# Tuning a nanobody against a HicA toxin

The starting design is a 116-residue nanobody that sits against a bacterial addiction module toxin of the HicA family, using all three CDR loops and part of its framework. The structures and binding changes described here are a model's predictions, not experimental observations.

Target sequence: MKSISGKDLCRILEKKGWLLKKIHGSHHVYMKSGRTERISVPVHGNKDLKAGMLKAIMKIAEIEESEL

Starting nanobody: QVQLVESGGGLVQPGGRLRLSCAASGFTSDIELVQWYRQSPGTERELVAAIAIEDGDTDYGDSVKGRFTISRDNAKTTVYLEMNSLKPEDTATYYCSAYYRNRFYWGRGTQVTVSS

The two are predicted to dock like this:
Amino acid sequence: MKSISGKDLCRILEKKGWLLKKIHGSHHVYMKSGRTERISVPVHGNKDLKAGMLKAIMKIAEIEESEL
Amino acid sequence: QVQLVESGGGLVQPGGRLRLSCAASGFTSDIELVQWYRQSPGTERELVAAIAIEDGDTDYGDSVKGRFTISRDNAKTTVYLEMNSLKPEDTATYYCSAYYRNRFYWGRGTQVTVSS
């Protein structure tokens, strides 16, 4: 699976209807109407997310690999 | 029934150590993500640590990085939070959560108090 940065994942989340609720340190916190989940994305410039973290977030947010 | 139970909280002096446990029951091998959150009165919950169960990748909140370690028992469904160099500002209720079958599950929380 191709990895992307936290910054890029935030853009994809926003396209999928997730709203930025707050920024806490290096973490951008997203929520979506009708869902109770919180998605916390570590953002460190253009640094790529760890593969396991990216996979887990993609499953929560229903993001397919083709959307990366 | 799916259940998360936190334990290991308590009163400790500054500089002390605690280990929190999050015992999961009723879950299968489908758990995707386990997280520790904390909340002090009058604040919102903040992420402390996360572990992606399949790959073992971890993530930490800025205020605890280098002091706290999240881990899991590969033979069991228990996730740990090792808390070192504790500070008064670490005082909070600590909650475990798990993402399983398209839902987040939450424990009831365990209190950690750091005070001299």

Numbering runs sequentially along each chain, without an antibody scheme. Much of the interface follows one target helix. At its beginning, the nanobody's CDR2 residues A52, D55 and D57 gather around target G52. Further along, L33 and E32 of CDR1 meet target A56 and K59 respectively, while Y99 and F104 of CDR3 rest against target I60. Beside the helix, nanobody E44, E46, D59 and D62 make polar contacts with the target stretch from K22 to H27.

Each round makes one change to the baseline, the best design so far.

## Round 1: E to Y at position 32

Nanobody E32 lies against target K59 and forms a salt bridge with it. With tyrosine here, predicted binding is essentially unchanged, and the baseline stays.

Y32 still touches K59 but loses the salt bridge, while nanobody L33 gains a contact with target M53. The added packing may offset the missing charge pair.

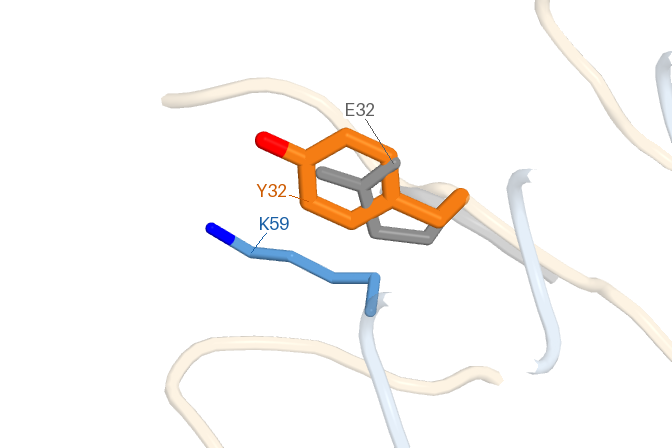
E to Y at position 32 beside target K59, with the old side chain in gray, the new one in orange and the target in blue. Only one of the repeated predictions is pictured each time, with dashes for its possible hydrogen bonds; the text goes by what most predictions agree on, which may be fewer bonds.

## Round 2: D to L at position 57

D57 in CDR2 touches target K50 and G52 and hydrogen bonds to the G52 backbone. Swapping it for leucine brings a large predicted loss.

The variant cannot be placed reliably on the target. Leucine resembles aspartate in shape, but its side chain cannot hydrogen bond, which suggests that the polar contact matters.

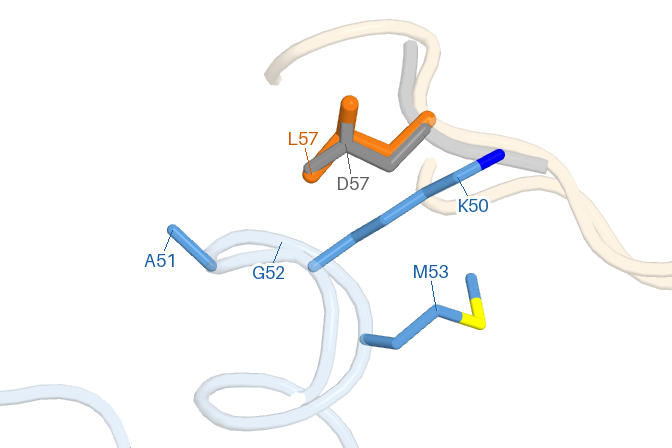
D to L at position 57, overlaid on the baseline pose near target K50, G52 and M53.

## Round 3: A to F at position 52

The nanobody's small A52 rests against target G52. The phenylalanine variant scores far below the baseline.

No dependable binding pose emerges. Glycine lets a partner come very close to the target backbone, and a ring probably needs more room than this close approach leaves.

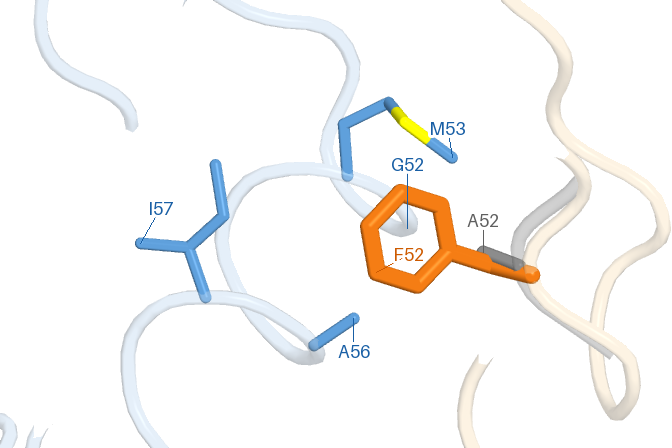
A to F at position 52, overlaid on the baseline pose near target G52, M53, A56 and I57.

## Round 4: D to Y at position 59

Nanobody D59 hydrogen bonds to target H27 and lies against both H27 and P42. With tyrosine, the modelled interface deteriorates sharply.

The nanobody's placement becomes uncertain. The larger side chain may both crowd the site and disrupt the bond to histidine.

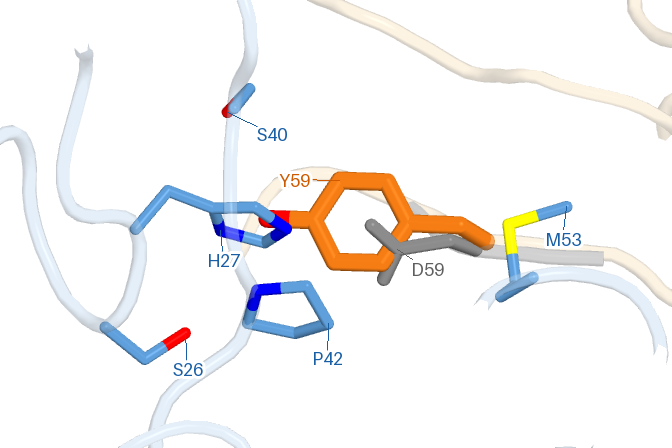
D to Y at position 59, overlaid on the baseline pose near target H27, S40 and P42.

## Round 5: A to I at position 52

Isoleucine replaces the nanobody alanine that touches target G52. Predicted binding is greatly reduced.

There is no trustworthy pose to inspect. Isoleucine is smaller than phenylalanine but branches close to the backbone, so it probably meets the same shortage of space.

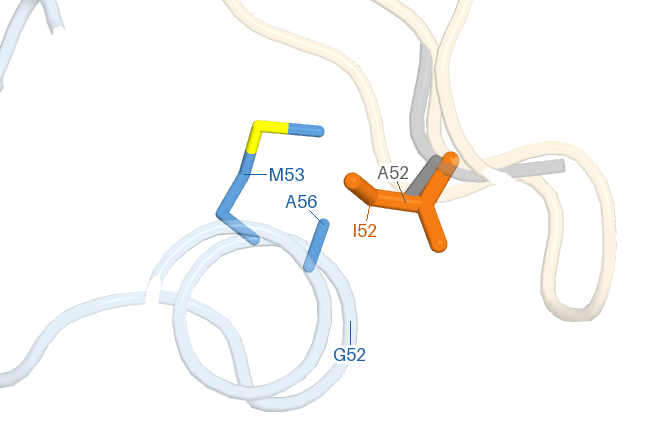
A to I at position 52, overlaid on the baseline pose near target G52, M53 and A56.

## Round 6: D to K at position 55

Nanobody D55 touches target G52, hydrogen bonds to its backbone and forms a salt bridge with the target's K55. Reversing the charge gives a predicted gain, and this variant becomes the baseline.

The new lysine keeps only the contact with G52, without the hydrogen bond. However, nanobody E54 now pairs with target K55, and nanobody L33 and D57 both reach target M53. Removing one acid from a cluster of three may let the loop settle better while a neighbor takes over the salt bridge.

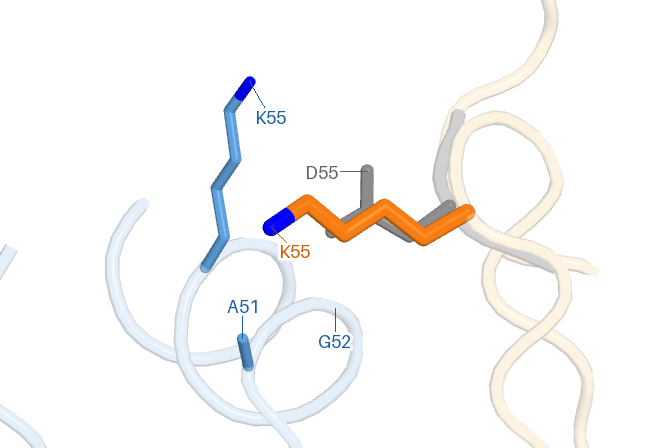
D to K at nanobody position 55, with target A51, G52 and K55.

## Round 7: D to G at position 57

Nanobody D57 now touches target K50, G52 and M53 and retains its bond to the G52 backbone. Glycine, which removes the side chain, scores far below the new baseline.

The model finds no convincing arrangement for the pair. Lost contacts and a more flexible CDR2 could both contribute.

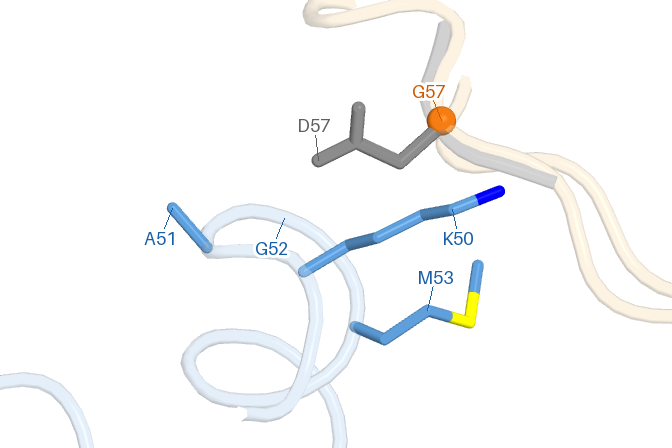
D to G at position 57, overlaid on the baseline pose near target K50 through M53.

## Round 8: D to L at position 57

Leucine again replaces the aspartate bonded to target G52, this time with lysine at nanobody position 55. The result is a large predicted loss.

The pose is again unresolved. Even with the nonpolar target M53 within reach, a hydrophobic side chain seems unable to stand in for the hydrogen bond.

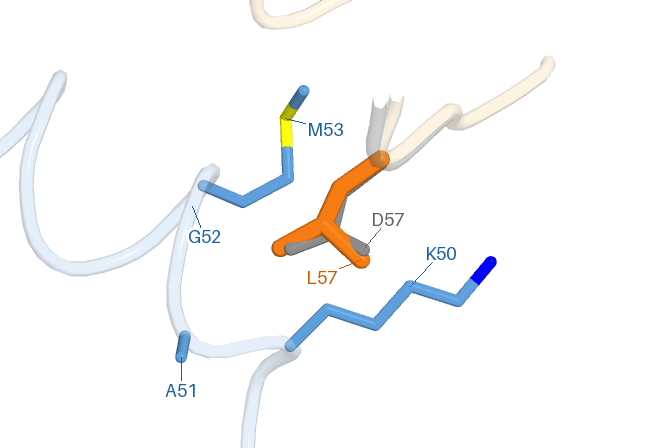
D to L at position 57, laid onto the baseline pose beside target K50, A51, G52 and M53.

## Round 9: L to S at position 33

L33 in CDR1 nestles against target M53 and A56. With serine in its place, the modelled interface deteriorates severely.

No reliable complex is predicted. Serine is short and polar, so it probably leaves this nonpolar face of the helix poorly covered.

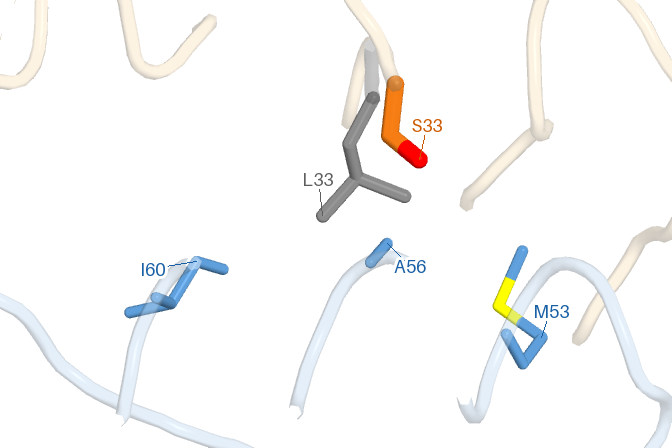
L to S at position 33, overlaid on the baseline pose near target M53, A56 and I60.

## Round 10: Y to F at position 99

Y99 in CDR3 leans on target I60, and phenylalanine removes only its hydroxyl group. Predicted binding is improved, so F99 joins K55 in the baseline nanobody.

The ring keeps its contact with target I60 and adds one with K59. Without a hydroxyl that needs water or a bonding partner, it may fit more comfortably against the isoleucine and the lysine's hydrocarbon stem.

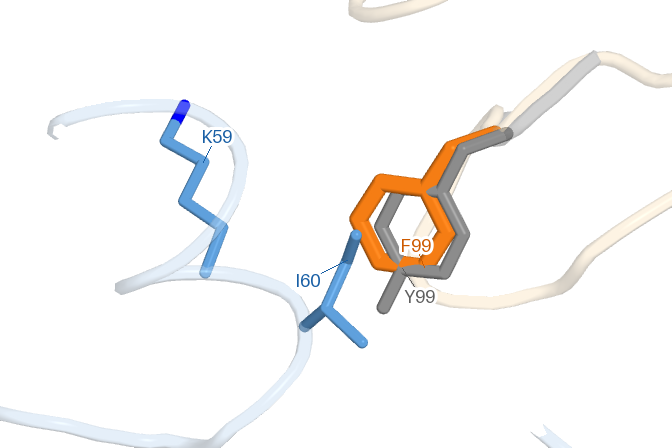
Y to F at position 99, with target K59 and I60.

## Round 11: D to G at position 57

With F99 in place, glycine again replaces nanobody D57, which contacts target K50, G52 and M53. Predicted binding is sharply reduced.

As before, the variant has no well-defined pose. The gain in CDR3 apparently cannot make up for the aspartate's role in CDR2.

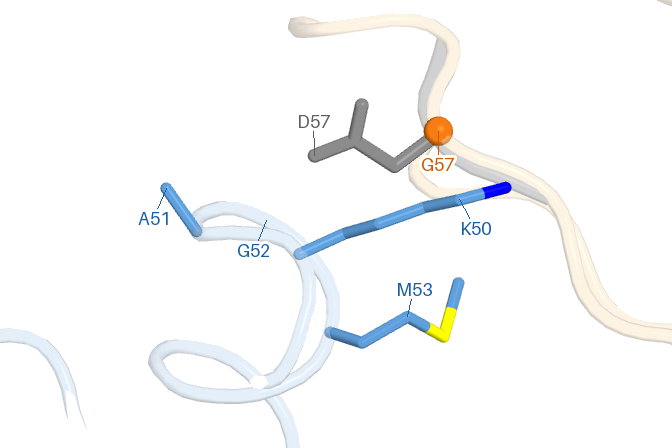
D to G at position 57, laid onto the baseline pose beside target K50, G52 and M53.

## Round 12: F to M at position 99

Nanobody F99 presents a flat ring to target K59 and I60. Methionine, also nonpolar but flexible, scores far below the baseline.

M99 touches the same two residues, so the contacts alone do not explain the drop. A rigid ring may simply fill this space better than a mobile chain.

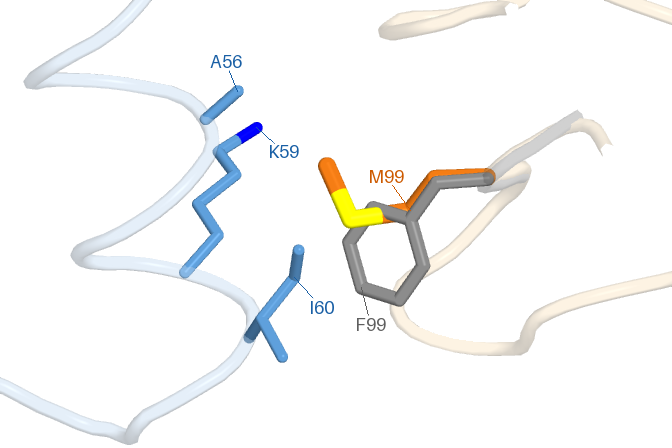
F to M at position 99, with target A56, K59 and I60.

## Round 13: F to W at position 99

Tryptophan enlarges the nanobody ring that meets target K59 and I60. This brings a large predicted loss.

W99 keeps target I60, leaves K59, reaches W18, E37 and I39, and hydrogen bonds to the R38 backbone. Nanobody Q35 and Y37 also engage target R38. Meanwhile, nanobody L33 trades target A56 for I60, nanobody A52 loses target G52, and nanobody D62 loses a contact with target G25. The bigger ring seems to shift the nanobody out of its close fit, at a cost the new contacts do not repay.

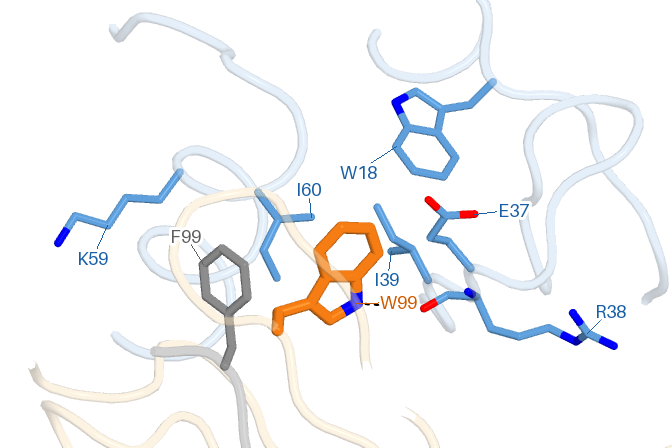
F to W at position 99, with target W18, E37, R38, I39, K59 and I60.

## Round 14: A to I at position 52

Nanobody A52, still against target G52, becomes isoleucine in the baseline carrying K55 and F99. The modelled interface deteriorates greatly.

The model again cannot settle on a placement. The changes elsewhere do not appear to have opened any room here.

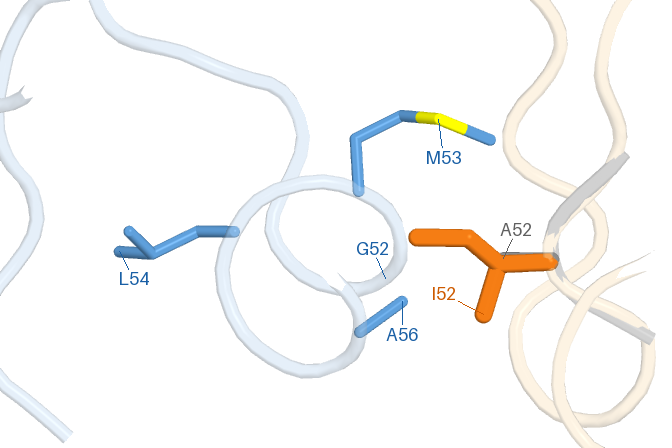
A to I at position 52, overlaid on the baseline pose near target G52, M53, L54 and A56.

## Round 15: D to E at position 57

Nanobody D57 sits against target K50, G52 and M53, bonded to the G52 backbone. Glutamate keeps the charge and adds one carbon, and the variant scores far below the baseline.

Its pose is too uncertain to read contacts from. Negative charge alone seems insufficient, and aspartate's length is probably what puts the carboxylate in position to bond.

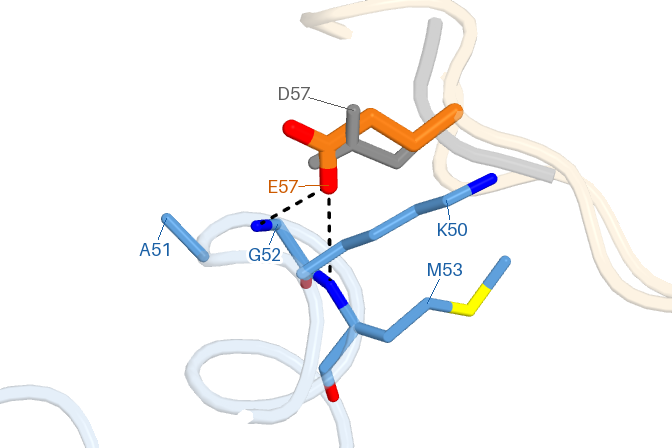
D to E at position 57, with target K50, A51, G52 and M53.

## Round 16: E to D at position 32

Aspartate shortens nanobody E32, which touches target K59 and forms a salt bridge with it. The modelled interface improves, and the change is kept.

D32 makes the same interactions, so the contacts offer no clear explanation. One possibility is that a shorter side chain gives up less freedom when it pairs with the lysine.

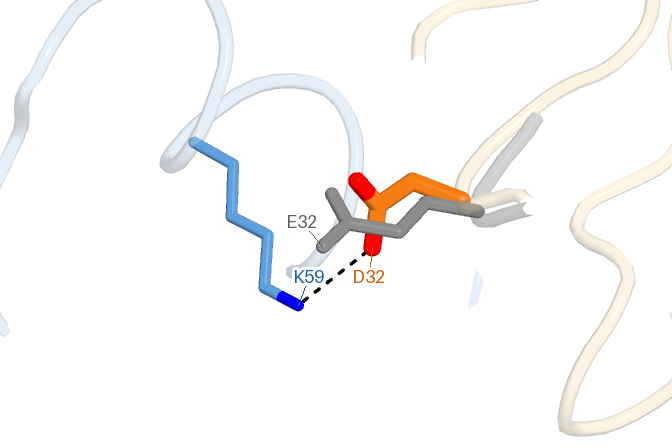
E to D at position 32, with target K59.

## The resulting design

The best design combines D to K at position 55, Y to F at position 99 and E to D at position 32. It scores far above the starting nanobody, and its interface is predicted with confidence.

Final nanobody: QVQLVESGGGLVQPGGRLRLSCAASGFTSDIDLVQWYRQSPGTERELVAAIAIEKGDTDYGDSVKGRFTISRDNAKTTVYLEMNSLKPEDTATYYCSAFYRNRFYWGRGTQVTVSS

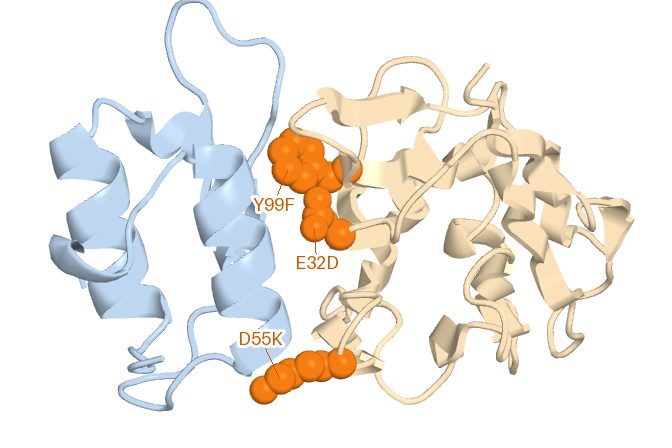
The whole final complex, with the target in pale blue, the nanobody in pale orange and the changed side chains as orange spheres.

## What this target wants from a binder

The predictions favor a close, precise fit where the target helix begins. That means a small alanine at nanobody position 52 and an aspartate at 57 to bond with the backbone of target G52. Lysine is preferred to aspartate at nanobody position 55, with the neighboring E54 pairing with target K55.

Along the helix, they favor nonpolar cover from nanobody L33 over target M53 and A56, and from nanobody F99 against target K59 and I60. At nanobody position 32, a short acid facing target K59 does best of the residues tried. Beside the helix, they favor keeping nanobody D59 against target H27. Nanobody E44, E46, T58, D62 and F104 also contact the target, though their importance is untested.

The changes to avoid in the nanobody, according to the model, are added bulk at 52 or 59, a small polar residue at 33, a flexible chain or larger ring at 99, and replacing D57, even with another acid.